Designing a minibinder for an archaeal signal recognition particle protein

The surface our binder covers is a patch of strands bearing aromatic and aliphatic side chains, bordered by loops and an arginine-rich stretch. It belongs to the signal recognition particle 19 kDa protein of a Candidatus Bathyarchaeota archaeon.

Target sequence: MKLKNRVIVWLVYLDSKRSRRSGRRLPRDIAVDNPKLEELIEAAKKLNLNPEAYPNKAYPRSWWDETGYIIVDKKWPKQELLKKLAEEIAKIRIDKSKMISR

Starting binder, a helical design of 89 residues: DEELSEEEQARLDREIDESFAWALDKVDKLQKKYGFSEKEVNIIRGFLQNIAMGMAFGENAEENRKNFPKAFRKAVTAFLEKVIAEKLQ

This is the structural model for those sequences.
Amino acid sequence: MKLKNRVIVWLVYLDSKRSRRSGRRLPRDIAVDNPKLEELIEAAKKLNLNPEAYPNKAYPRSWWDETGYIIVDKKWPKQELLKKLAEEIAKIRIDKSKMISR
Amino acid sequence: DEELSEEEQARLDREIDESFAWALDKVDKLQKKYGFSEKEVNIIRGFLQNIAMGMAFGENAEENRKNFPKAFRKAVTAFLEKVIAEKLQ
Repeated sequence: MKLKNRVIVWLVYLDSKRSRRSGRRLPRDIAVDNPKLEELIEAAKKLNLNPEAYPNKAYPRSWWDETGYIIVDKKWPKQELLKKLAEEIAKIRIDKSKMISR
Repeated sequence: DEELSEEEQARLDREIDESFAWALDKVDKLQKKYGFSEKEVNIIRGFLQNIAMGMAFGENAEENRKNFPKAFRKAVTAFLEKVIAEKLQ
């Protein structure tokens, strides 16, 4: 697999429950509470980033089921990309809440 | 929870990403050379992810960050040598 013009986005970078030392790369008020890889994939698709998704397949899941990464087009500087992905996940959650409630 | 400056985080992130990309490329080459199945490759990638995240953000992170590319490549090389040995047996 080649990363020419692509960037890795680790799910932990967006996680508001992590410290910056433990991997968070966004301010907590922008980050996502308990982000899921599926949400990150959907957000990347909506932003037209052509995501490739890589869940962690090494061990039977427990809390590790919420790890993983995607590889996406290098459309913006990485910090801006992370912010846009987190904001899009927030929109997805709001949209799902509206669909479920009625 | 703020221990690294934004500049230090960006450098670390670049080193992690470039080193991990190197490891993914090695796995792709090994798959072609030794005929690992897609299931085997997905498991190997999971171990590489665990190595990267554990070394970058785990208990010994400060030591590994002194030269992350070197420390990571050494760990990956040792891991993949064992994987190859098991495949050939």

Every structure here is predicted, and every verdict on binding is computed from those structures rather than measured. All edits are to the binder, and each trial builds on the running best, initially the starting design.

Compared with the running best, does Asp13Lys+Ile43Glu+Phe47Asp+Gln49Met improve binding?

Result: No, predicted binding declines sharply. No reliable complex emerges. In helix 1, Asp13 had formed a salt bridge with target Arg25, which lysine would probably repel. In helix 2, Phe47 had rested against target Ala58, an unpromising neighbour for a charge. No single edit can be blamed.

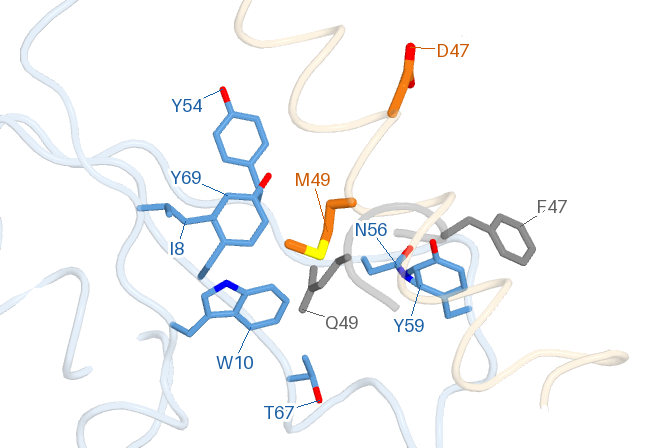
Gln49Met+Phe47Asp near target Trp10, Asn56 and Tyr59, with old side chains gray, new ones orange and target residues blue. These views use one predicted model apiece and draw its polar contacts as dashes; the discussion ignores those that don't recur across predictions.

Does Asn50Ser weaken binding?

Result: No, it strengthens predicted binding and is carried forward. The shorter side chain in helix 2 keeps the hydrogen bond to target Asn56. Binder Ile43 now meets target Ala58, and binder Gln49 bonds to the backbone of target Tyr54, so serine may let the helix settle better.

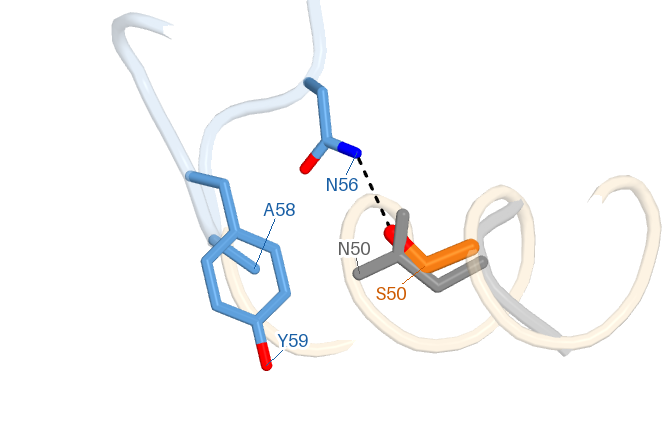
Asn50Ser beside target Asn56, Ala58 and Tyr59.

Can Ile16Tyr+Asp25Tyr+Phe47Leu+Glu62Arg be regarded as beneficial for engaging the target?

Result: No, it is predicted to be highly detrimental. The binder cannot be placed with confidence. Ile16 had touched target Trp10, where tyrosine might crowd, and Glu62 in helix 3 had paired with target Arg21, but the cause remains uncertain.

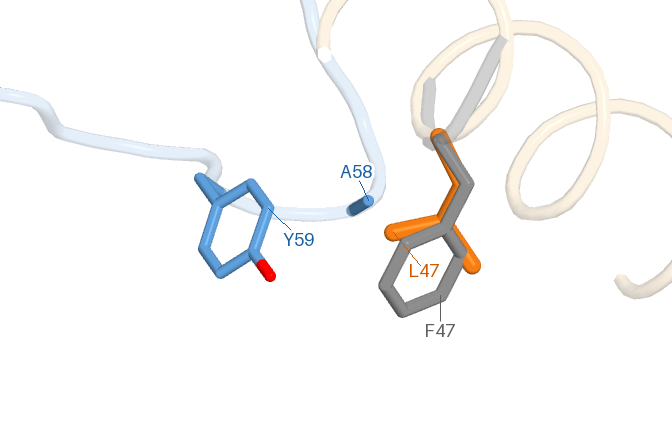
Phe47Leu, overlaid on the earlier design's pose, near target Ala58 and Tyr59.

Does the Leu4Met+Glu62Asp version bind better than the running best?

Result: Yes, predicted binding improves, and both edits stay. Position 4, in the binder's opening loop, still leans on target Arg21, and position 62 keeps its salt bridge to that arginine. These unchanged contacts do not explain the gain.

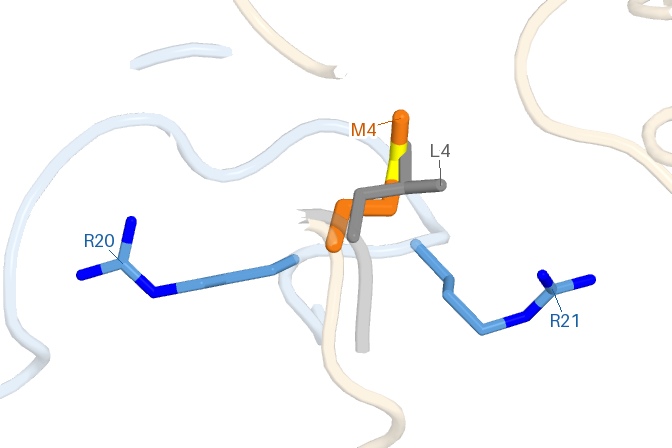
Leu4Met beside target Arg20 and Arg21.

Does Phe20Ala+Ala21Gln+Leu24Tyr+Phe47Leu weaken binding?

Result: Yes, greatly, in the prediction. Phe20 in helix 1 lay against target Trp10 and Tyr69, whereas alanine only grazes Trp10. Gln21 and Tyr24 gain contacts near the target's amino terminus and Leu47 keeps its neighbours, so the lost hydrophobic bulk at position 20 is a plausible cause.

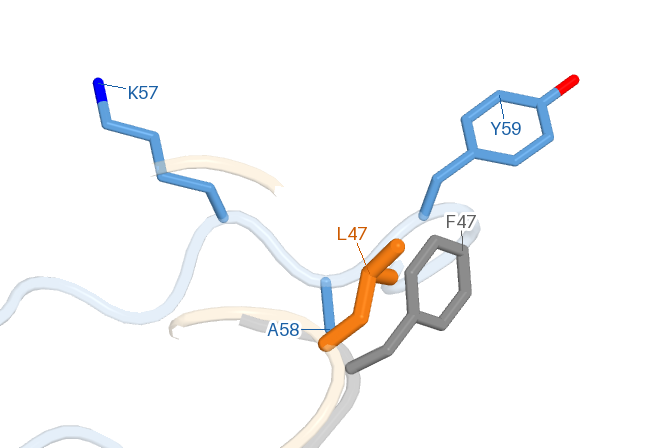
Phe47Leu with target Lys57, Ala58 and Tyr59.

Is Gly54Ala+Asp62Arg beneficial for engaging the target?

Result: No, it is computed to be detrimental. Position 54 in helix 2 has no stable target contact before or after. Arg62 gives up the salt bridge to target Arg21, which may contribute, though an effect of alanine within the binder cannot be excluded.

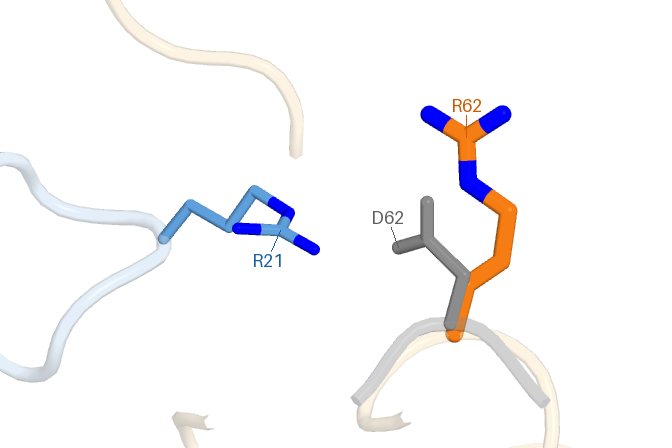
Asp62Arg with target Arg21.

Against the running best, does Phe20Ile+Gly54Ala improve binding?

Result: No, modelled binding declines steeply. Isoleucine retains target Trp10 but no longer reaches Tyr69, and binder Asp13 loses a salt bridge to target Lys78. Ala54 again makes no lasting contact, and the two edits' effects cannot be separated.

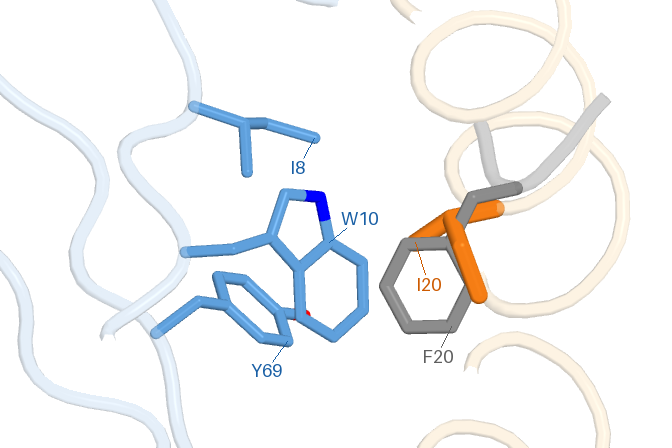
Phe20Ile among target Ile8, Trp10 and Tyr69.

Does Asp1Glu+Met4Phe+Phe57Leu+Asp62Met weaken binding?

Result: Yes, it is predicted to. The edited loop residues let go of target Ser19, Arg28 and Arg21, and Met62 touches Arg21 without pairing with its charge. Leu57 in helix 2 leaves target Tyr13, Ser22 and Gly23 for Trp10. Together these suggest a looser hold on the arginine-rich stretch.

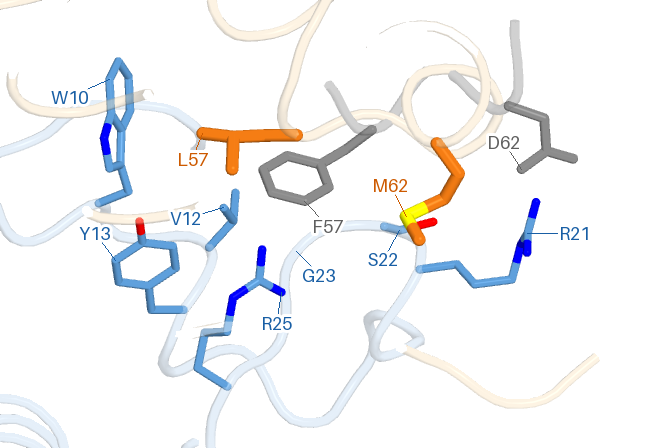
Phe57Leu+Asp62Met with target Trp10, Tyr13, Arg21 and Ser22.

Can Ala21Val+Met53Glu be counted as beneficial?

Result: No, the prediction is that it is detrimental. Val21 in helix 1 gains a contact with target Leu3. In helix 2, however, Met53 had covered target Trp10, Val12 and Thr67, and glutamate keeps only Trp10. A charge probably suits this largely nonpolar spot poorly.

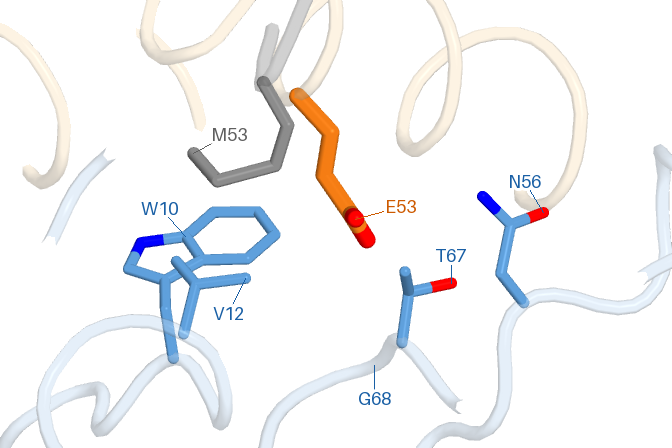
Met53Glu near target Trp10, Val12 and Thr67.

Does Ala10Arg+Gly46Ala+Phe47Tyr+Phe57Tyr improve on the running best?

Result: No, predicted binding falls a long way. There is no dependable arrangement to inspect. Arg10 would put a positive charge near target Arg25, and a methyl group at position 46 might crowd the spot where glycine's backbone bonded to target Asn56. Both ideas are conjecture.

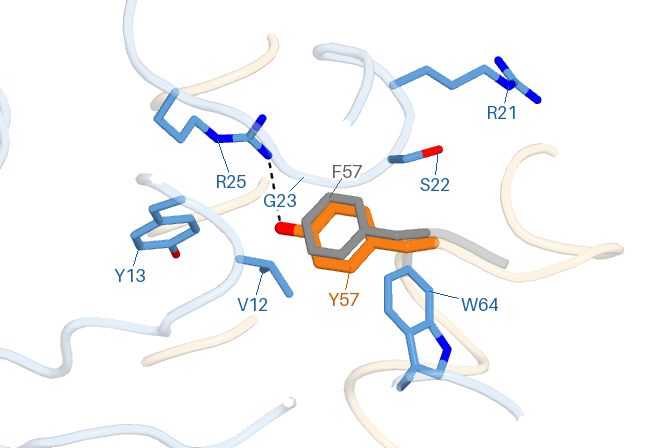
Phe57Tyr with target Tyr13, Ser22, Gly23 and Arg25.

Does Met53Glu alone weaken binding?

Result: Yes, modelled binding is much weaker. Contacts with target Val12 and Thr67 vanish again, and binder Asp13 loses its hydrogen bond to target Tyr13. Here the cost belongs to glutamate. The milder decline when Val21 accompanied it suggests that valine partly compensates.

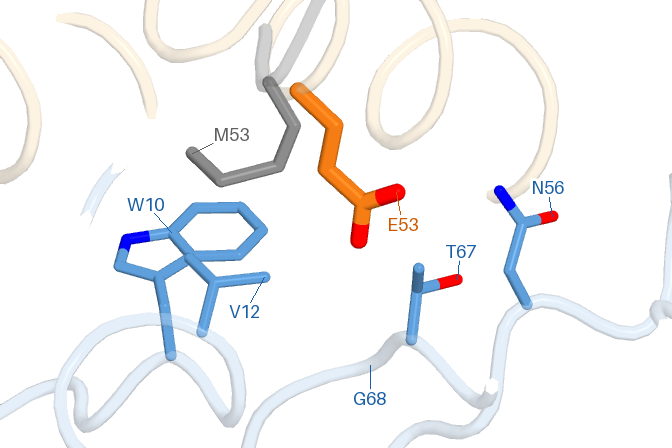
Met53Glu with target Trp10, Val12, Asn56 and Thr67.

Is Gln49Phe+Asp62Arg beneficial for target engagement?

Result: No, it is computed to be strongly detrimental. Phe49 in helix 2 lies along target Trp10, Asn56 and Thr67 through Tyr69, but cannot make glutamine's hydrogen bonds to the backbone of target Tyr54 and Thr67. Arg62 also forfeits the salt bridge to target Arg21. Either loss could matter.

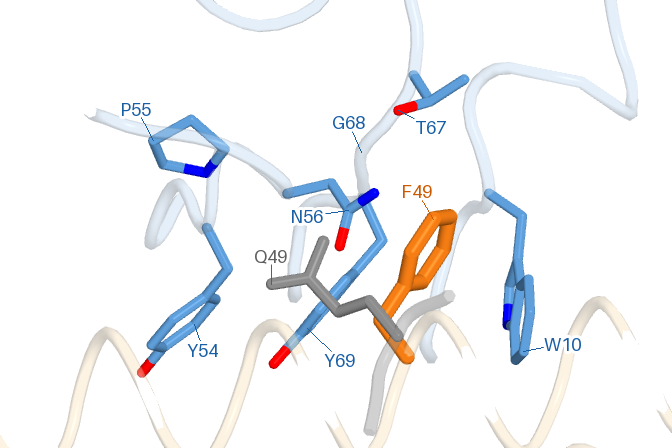
Gln49Phe among target Trp10, Tyr54, Asn56 and Tyr69.

Compared with the running best, does Phe20Leu+Ser50Arg bind better?

Result: No, predicted binding declines markedly. Leu20 keeps target Trp10 and Tyr69, while Arg50 trades the hydrogen bond to target Asn56 for contact with Tyr59. Since serine outdid asparagine here, a long side chain may hold the helix out of place.

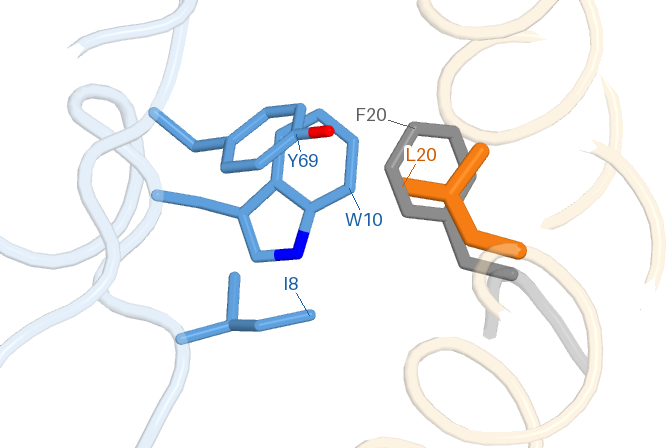
Phe20Leu beside target Ile8, Trp10 and Tyr69.

Does Phe20Ile+Gln49Phe weaken binding?

Result: No, it strengthens predicted binding and becomes the running best. Phe49 exchanges glutamine's hydrogen bonds for a seat among target Ile8, Trp10, Tyr54, Tyr69 and Ile71, while Ile20 leaves Tyr69 and touches Ile8 and Trp10. Each edit appeared earlier in a losing combination. Perhaps the smaller residue at 20 makes room for the ring at 49.

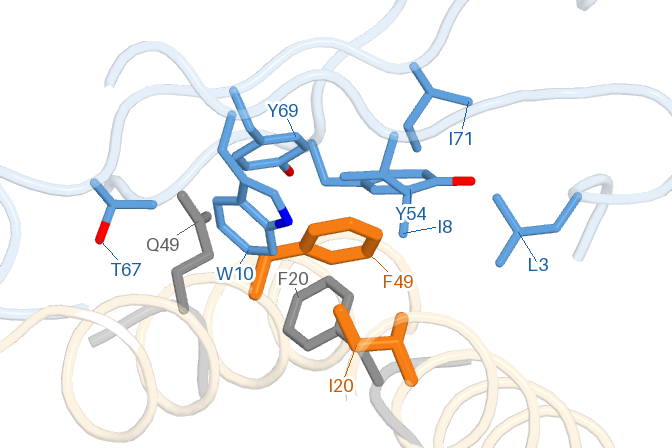
Phe20Ile+Gln49Phe with target Ile8, Trp10, Tyr54, Tyr69 and Ile71.

Can Gln9Lys+Arg45Lys+Phe49Leu+Met53Ser be regarded as beneficial?

Result: No, it is predicted to be very detrimental. Lys9 in helix 1 replaces a hydrogen bond to target Arg20 with a nearby like charge. Leu49 loses target Ile8 and Ile71, and Lys45 loses target Met1. A new hydrogen bond from Ser53 to target Thr67 apparently cannot offset all this.

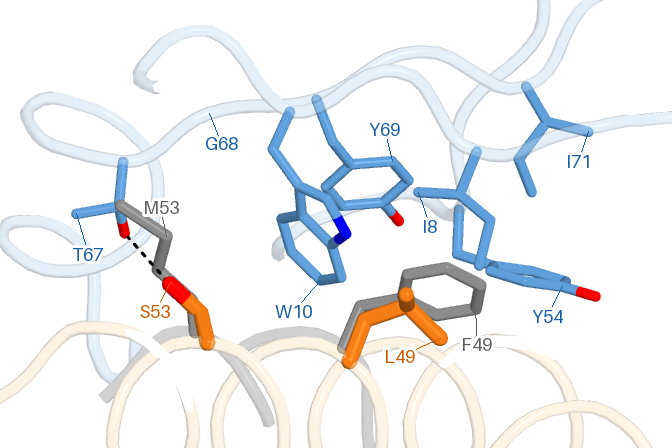
Phe49Leu+Met53Ser with target Ile8, Trp10, Thr67 and Ile71.

With Ile20 and Phe49 in place, does Met53Glu weaken binding?

Result: Yes, severely, as modelled. Glutamate keeps target Trp10 but loses Thr67, and binder Asp13 again parts from target Tyr13. The rearranged hydrophobic centre does not seem to make this charge welcome.

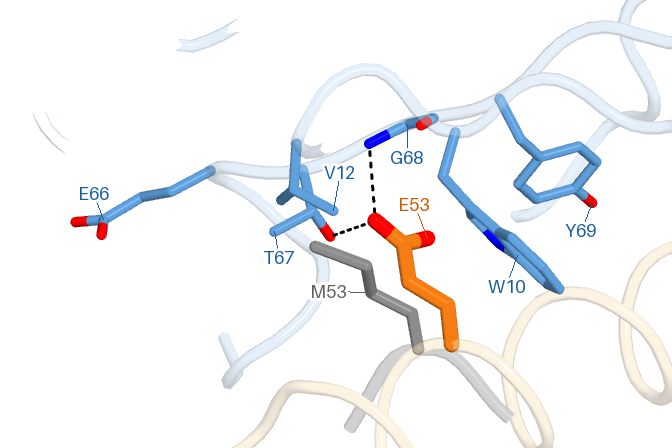
Met53Glu near target Trp10, Glu66 and Thr67.

Does Glu2Val+Ala21Val+Met53Glu+Asp62Arg improve binding over the running best?

Result: Yes, predicted binding improves, and all four edits are kept. In the opening loop, the backbone of Val2 bonds to target Arg21. Val21 meets target Met1 and Leu3, and Glu53 this time retains both target Trp10 and Thr67. Arg62 swaps its salt bridge for a like charge near Arg21. The valines may outweigh two awkward charges, but the contacts do not fully explain the gain.

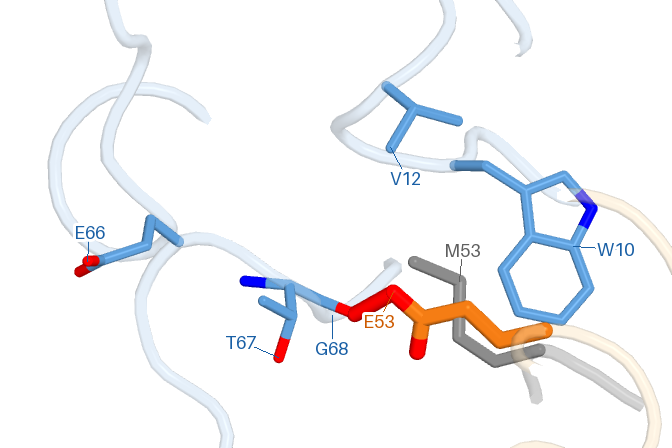
Met53Glu with target Trp10, Val12 and Thr67.

Is Gln9His beneficial for engaging the target?

Result: No, it is computed to be highly detrimental. Histidine touches target Arg20 and Arg21 but loses glutamine's hydrogen bond to Arg20 and its contact with target Arg25. Those interactions appear to matter more than the salt bridge that binder Glu6 gains with Arg20.

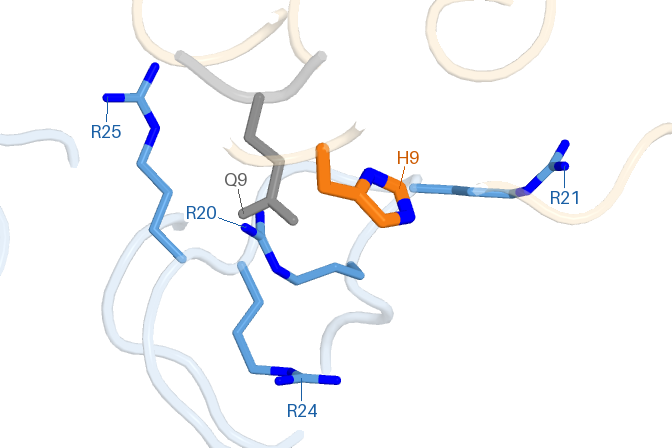
Gln9His among target Arg20, Arg21, Arg24 and Arg25.

The best design overall therefore carries Glu2Val+Leu4Met+Phe20Ile+Ala21Val+Gln49Phe+Asn50Ser+Met53Glu+Glu62Arg. Its interface is confidently modelled, and its predicted binding is far better than that of the starting design.

Final sequence: DVEMSEEEQARLDREIDESIVWALDKVDKLQKKYGFSEKEVNIIRGFLFSIAEGMAFGENARENRKNFPKAFRKAVTAFLEKVIAEKLQ

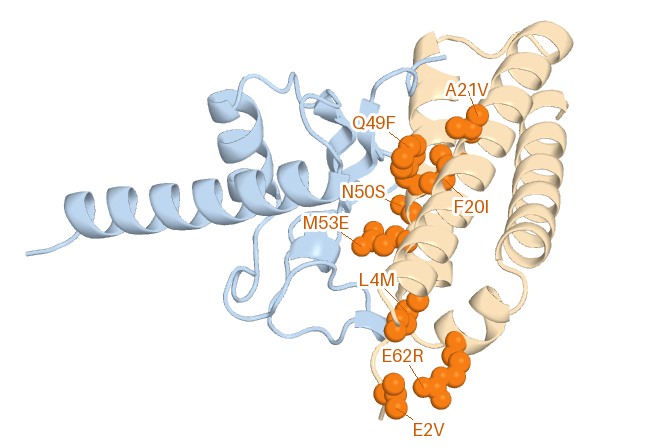
The whole final complex, with the target pale blue, the binder pale orange and side chains that differ from the start as orange spheres.

What, then, does this target want? The predictions favor hydrophobic cover for its strands around Ile8, Trp10, Tyr69 and Ile71, supplied by a binder phenylalanine at 49 paired with isoleucine at 20. They favor a small hydrogen-bonding residue, serine, at 50 opposite target Asn56, and probably valine at 21 against target Leu3. Along the arginine-rich stretch they favor binder Gln9 bonding to target Arg20. Every improved design also keeps binder Asp13, which pairs with target Tyr13 and Arg25, and binder Phe57 nearby, though neither is tested alone.

The predictions argue against histidine at 9 and against glutamate at 53 as a lone replacement for methionine. Less certainly, since they come with other edits, they argue against lysine at 9 or 13, alanine at 20 and arginine at 50. The binder's Glu53 and Arg62 are best read as tolerated in one combination, with no evidence that either helps by itself.